The starting design was a 72-residue minibinder that lay along a strand of its target, the DUF4242 domain-containing protein from a Polyangiaceae bacterium. All structures and binding changes described here were predicted by a computational model, not observed in experiments.

Target sequence: MPYFVAEIAGEAGTGLTCVDEQALRGECMRSHGVAWIESYIGTQVDRRICFFEAPDAESVRVALRSIRARFDRVWPAVRLRASEASSAD

Starting design: GEEMVIAYFESKEDQEAFLKAFKEARKKFPKEFKRYKKAGSAAAIYNFVADYAQREKEKKGGSLHFNPIVIQ

The binder's first strand extended the target's sheet, with Val5, Ala7 and Phe9 making backbone hydrogen bonds to target Leu80, Val78 and Pro76, respectively. Binder Ile6, with Ile69 and Ile71 from the second strand, covered a patch formed by target Tyr40, Ile49 and Phe51. The binder's three helices gathered around target Val78, Leu80 and the tail running from Ala82 to Asp89. Each step altered the binder and was compared with the current lead, the best design up to that point.

## Step 1: p.Phe9Tyr and p.Arg26Tyr

Binder Phe9, in the first strand, paired with target Pro76 and rested against Ala77 and Val78. Binder Arg26, in the first helix, hydrogen-bonded to the backbone of target Ser86. With tyrosine at both positions, predicted affinity was far lower, and the pair was dropped. The model could not place the variant reliably. An added hydroxyl may have been hard to accommodate at position 9, but neither change was tested alone.

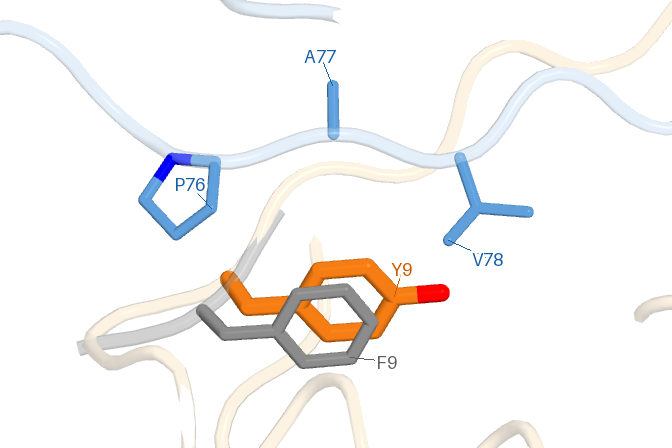
The p.Phe9Tyr change beside target Pro76, Ala77 and Val78, with the old side chain gray, the new one orange and target residues blue. Only one of the repeated predictions is pictured each time, with dashes for its possible hydrogen bonds; the text goes by what most predictions agree on, which may be fewer bonds.

## Step 2: p.Glu2Gln and p.Arg26Leu

In the binder's opening loop, Glu2 lay against target Arg81 and hydrogen-bonded to the backbone and side chain of Ser83, while binder Arg26 held target Ser86. The modelled interface deteriorated, so the starting design stayed. Gln2 kept only the bond to the target's Ser83 side chain, and Leu26 touched target Ser86 without a hydrogen bond. Lost polar contacts were a plausible cause.

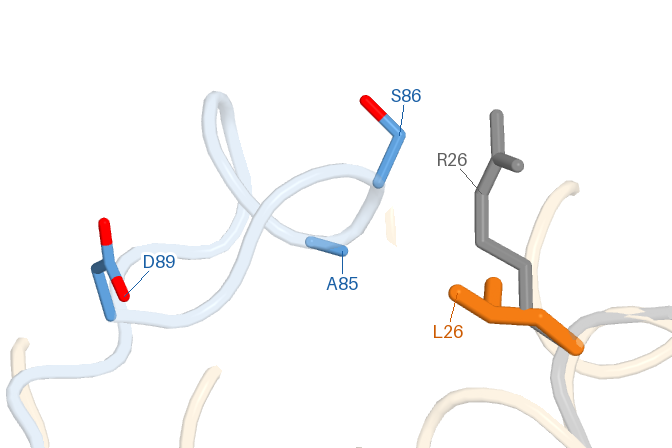
The p.Arg26Leu change near target Ala85, Ser86 and Asp89.

## Step 3: p.Ile6Val and p.Tyr36Val

Binder Ile6 sat on target Tyr40 and Phe51, whereas Tyr36, in the binder's second helix, only grazed target Ala82. Shrinking both to valine was predicted to be harmful, and neither was kept. Val6 reached target Phe51 but no longer Tyr40. Poorer coverage of that aromatic patch may have contributed, despite new contacts from binder Phe33 and Lys37 to target Ala85.

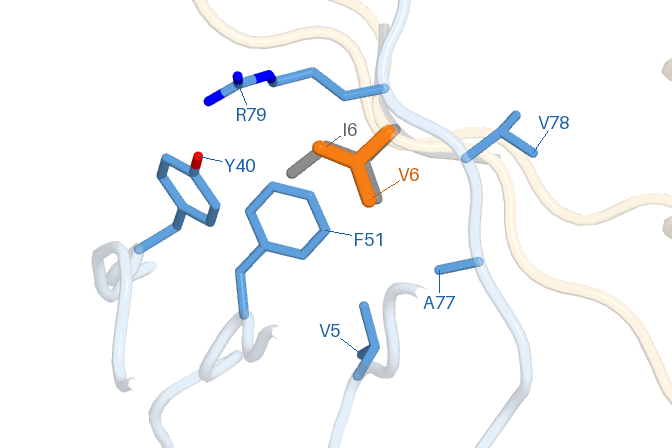
The p.Ile6Val change among target residues including Tyr40, Phe51 and Arg79.

## Step 4: p.Lys23Tyr

Lys23, in the binder's first helix, leaned on the target's terminal Asp89. Predicted affinity was about the same with tyrosine, and the current lead stood. Tyr23 found no lasting partner, and binder Phe22 and Arg26 lost contact with target Ala88 and Ser86, respectively. New contacts from binder Glu2 to target Ala82 and binder Phe33 to target Ala85 perhaps compensated.

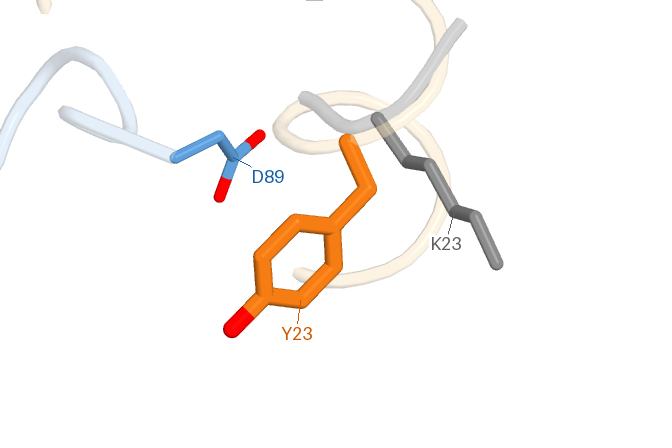
The p.Lys23Tyr change beside target Asp89.

## Step 5: p.Phe18Lys

Binder Phe18 reached from the first helix onto target Val78 and Leu80. The lysine variant was far less likely to bind, by the model, and was discarded. No dependable bound arrangement emerged. Replacing an aromatic ring with a charge against these nonpolar residues probably disrupted the interface, the binder's own packing, or both.

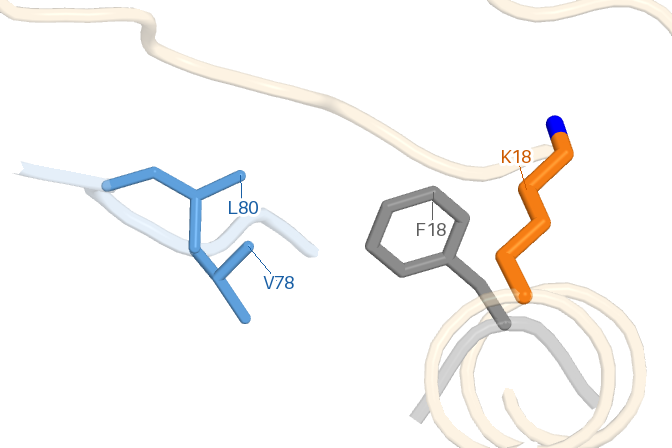
The p.Phe18Lys change with target Val78 and Leu80.

## Step 6: p.Ile6His and p.Gln15Arg

Binder Ile6 covered target Tyr40 and Phe51. Gln15, in the binder's first helix, touched target Pro76 and hydrogen-bonded to the backbone of Ala77. Together the changes lowered predicted affinity and were set aside. His6 formed hydrogen bonds to target Glu38 and Arg79 but left Tyr40, while Arg15 spread along target Pro76 to Val78 without the backbone bond. The new polar contacts apparently did not repay those losses.

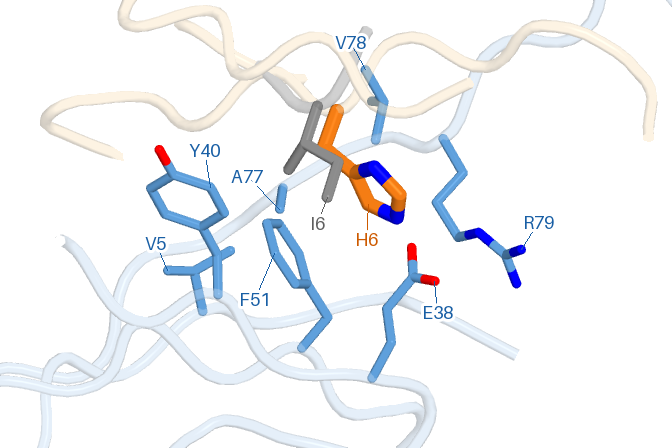
The p.Ile6His change, with target Glu38, Tyr40, Phe51 and Arg79 among the residues drawn.

## Step 7: p.Lys37Ile and p.Glu58Ala

Lys37, in the binder's second helix, touched target Ser83 and hydrogen-bonded to Ser86. Binder Glu58, in the third helix, had no regular contact with the target. The modelled interface improved, and this variant became the current lead. Ile37 settled on target Ala85 and Ser86, Ala58 stayed clear, and binder Phe22 and Arg26 released target Ala88 and Ser86. A nonpolar side chain may have suited the target's Ala85 methyl group, and alanine may have favored the binder's helix, but their shares could not be separated.

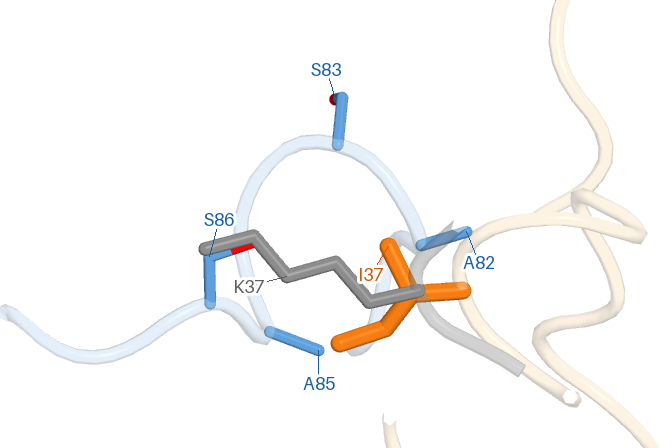
The p.Lys37Ile change near target Ala82, Ser83, Ala85 and Ser86.

## Step 8: p.Glu2Ile

Binder Glu2 still lay against target Arg81 and hydrogen-bonded to Ser83. Isoleucine was predicted to be harmful and was not adopted. It made no persistent contact with the target. As the glutamine variant had also suggested, this site seemed to prefer a carboxylate, which could accept hydrogen bonds beside a positively charged arginine.

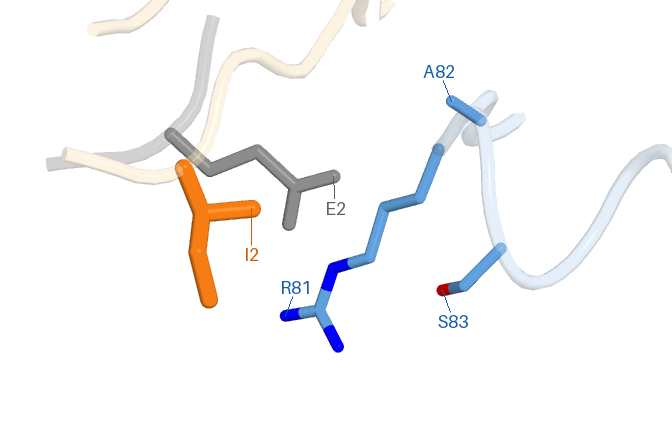
The p.Glu2Ile change beside target Arg81, Ala82 and Ser83.

## Step 9: p.Tyr8Leu and p.Lys12Glu

In the current lead, first-strand Tyr8 rested on target Val5 and Trp75, and first-helix Lys12 just brushed target Pro76. Predicted affinity was higher, and both changes were carried forward. Leu8 kept the same partners, Glu12 lay against target Phe4 and Pro76, and binder Gln15 gained a hydrogen bond to the backbone of target Tyr3. Closer seating of the helix was a possible reason, though either change could have brought it about.

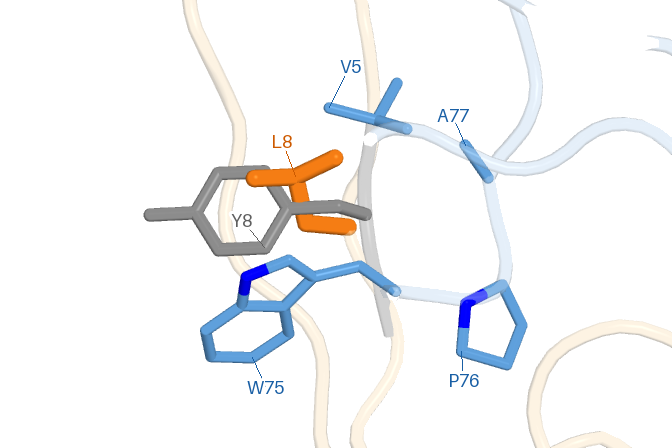
The p.Tyr8Leu change with target Val5, Trp75, Pro76 and Ala77.

## Step 10: p.Ser11Trp and p.Ile45Tyr

Ser11, in a binder loop, skimmed target Pro76, and Ile45, in the binder's third helix, touched target Ala82. The larger side chains were predicted to be harmless but offered no gain, so the current lead remained. Trp11 still hardly reached target Pro76, while Tyr45 lay on target Leu80 and Arg81. Shifts along the tail, including lost hydrogen bonds from binder Arg26 to target Ala85 and Ser87, may have cancelled any benefit.

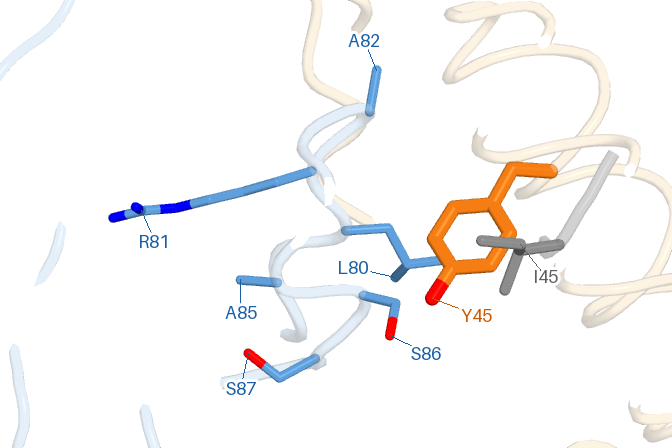
The p.Ile45Tyr change near target Leu80 to Ala82 and Ala85 to Ser87.

## Step 11: p.Arg26His

By now, binder Arg26 hydrogen-bonded to the backbone of target Ala85 and Ser87 and formed a salt bridge with Asp89. Histidine left predicted affinity essentially unchanged and was not taken up. It made only glancing contact with target Ala85 and Ser87. The arginine's bonds therefore seemed to be worth little, perhaps because the target's tail was mobile and exposed to water.

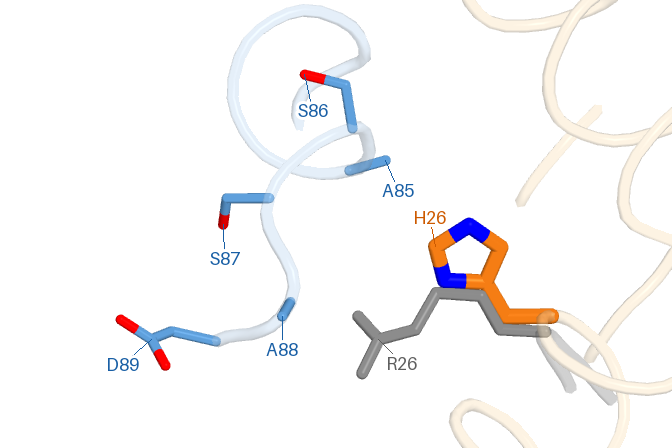
The p.Arg26His change alongside target Ala85 to Asp89.

## Step 12: p.Leu8Met

Binder Leu8 touched target Val5 and Trp75. With methionine, the design was about as likely to bind, by the model, and leucine stayed. Met8 retained only target Trp75, suggesting that a flexible nonpolar side chain against that ring was sufficient.

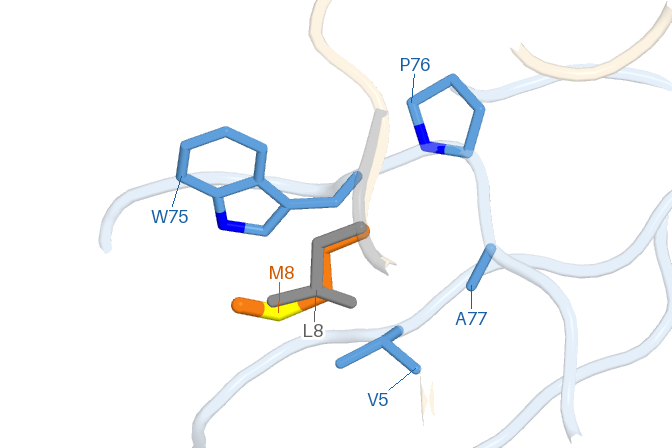
The p.Leu8Met change beside target Val5 and Trp75 to Ala77.

## Step 13: p.Ile6Leu

Binder Ile6 still occupied the patch made by target Tyr40 and Phe51. Exchanging it for its isomer was predicted to be helpful, and Leu6 joined the current lead. Leucine held on to target Tyr40 and traded Phe51 for Arg79, while binder Arg26 lost its bond to target Ser87. Branching farther from the backbone probably gave a better fit. Valine and histidine had both kept target Phe51 and lost Tyr40, hinting that Tyr40 was the more useful partner.

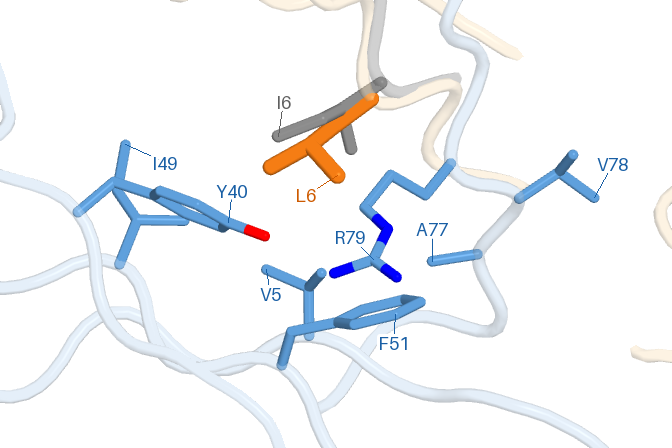
The p.Ile6Leu change among target residues including Tyr40, Ile49, Phe51 and Arg79.

## Step 14: p.Leu6Lys and p.Leu19Phe

Binder Leu6 lay against target Tyr40 and Arg79, and Leu19, in the binder's first helix, touched target Val78. The modelled interface deteriorated sharply, and both changes were rejected. The model gave no trustworthy placement from which to read contacts. A positive charge beside target Arg79, crowding at target Val78, or both could have been responsible.

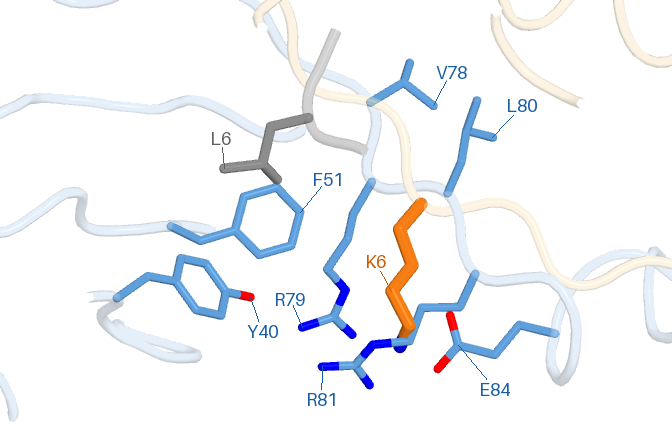
The p.Leu6Lys change, superimposed on the earlier design's pose, near target Tyr40, Phe51, Val78 and Arg79.

## Step 15: p.Met4Thr and p.Ile69Val

Met4, in the binder's first strand, stretched across target Tyr40, Arg79 and Arg81, and binder Ile69 met target Ile49. Predicted affinity hardly moved, leaving the current lead in place. Thr4 lost target Tyr40 but kept both arginines and hydrogen-bonded to Arg81, while Val69 scarcely reached target Ile49. The new bond may have offset the reduced packing.

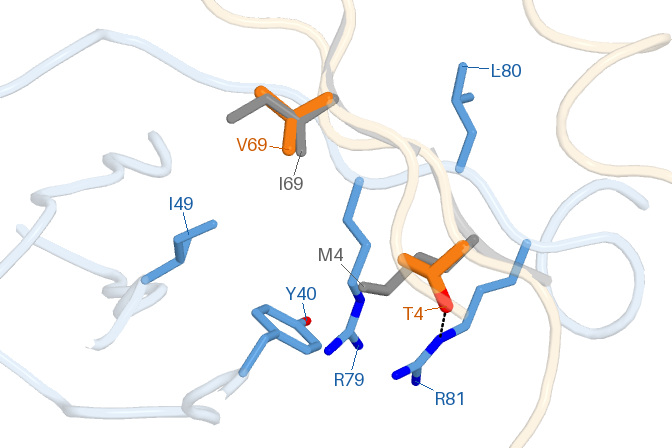
The p.Met4Thr and p.Ile69Val changes with target Tyr40, Ile49 and Arg79 to Arg81.

## Step 16: p.Leu8Ile and p.Tyr46Met

Binder Leu8 contacted target Val5 and Trp75, and Tyr46, in the binder's third helix, covered target Leu80. The model rated this variant less likely to bind, and it was dropped. Ile8 kept only target Trp75, and Met46 still touched target Leu80. Binder Phe18 and Ile69 lost target Leu80 and Ile49, respectively, although binder Lys23 and Ala42 gained contacts. Since Met8 had given up target Val5 harmlessly, the wider loss of nonpolar packing seemed the likelier cause.

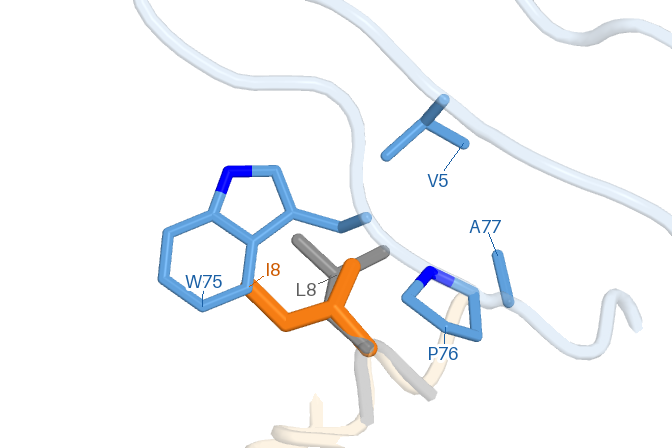
The p.Leu8Ile change near target Val5, Trp75, Pro76 and Ala77.

## The final design

The best design came from step 13 and carried p.Ile6Leu, p.Tyr8Leu, p.Lys12Glu, p.Lys37Ile and p.Glu58Ala. Its predicted affinity was far higher than the starting design's, and its interface was modelled with confidence.

Final sequence: GEEMVLALFESEEDQEAFLKAFKEARKKFPKEFKRYIKAGSAAAIYNFVADYAQREKAKKGGSLHFNPIVIQ

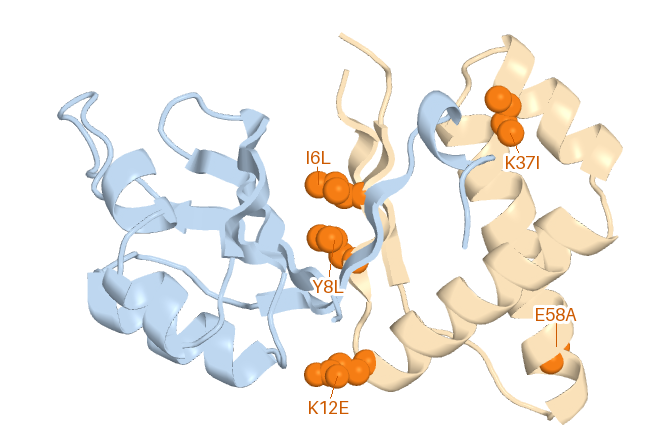
The whole final complex, with the target pale blue, the binder pale orange and side chains that differ from the start as orange spheres.

## What the target wanted

The predictions favored a binder strand paired with target Pro76, Val78 and Leu80 and flanked by nonpolar side chains. On the binder, that meant leucine at position 6 against target Tyr40 and Arg79, leucine or methionine at 8 against target Trp75, and Phe18 over target Val78 and Leu80. Binder Phe9, Leu19 and Tyr46 completed this surface, though each was only changed alongside another residue.

Around the edges, the model favored binder Glu2 by target Arg81 and Ser83. The best design also had Gln15 bonded to the target's backbone, Glu12 on target Phe4 and Pro76, and Ile37 on target Ala85 and Ser86, none of them tested alone.

The predictions argued against lysine at binder position 18, isoleucine at 2 and, less certainly, smaller, polar or charged residues at 6. Extra bulk at 11 and 45 brought no predicted gain, and contacts from 23 and 26 to the tip of the target's tail appeared dispensable.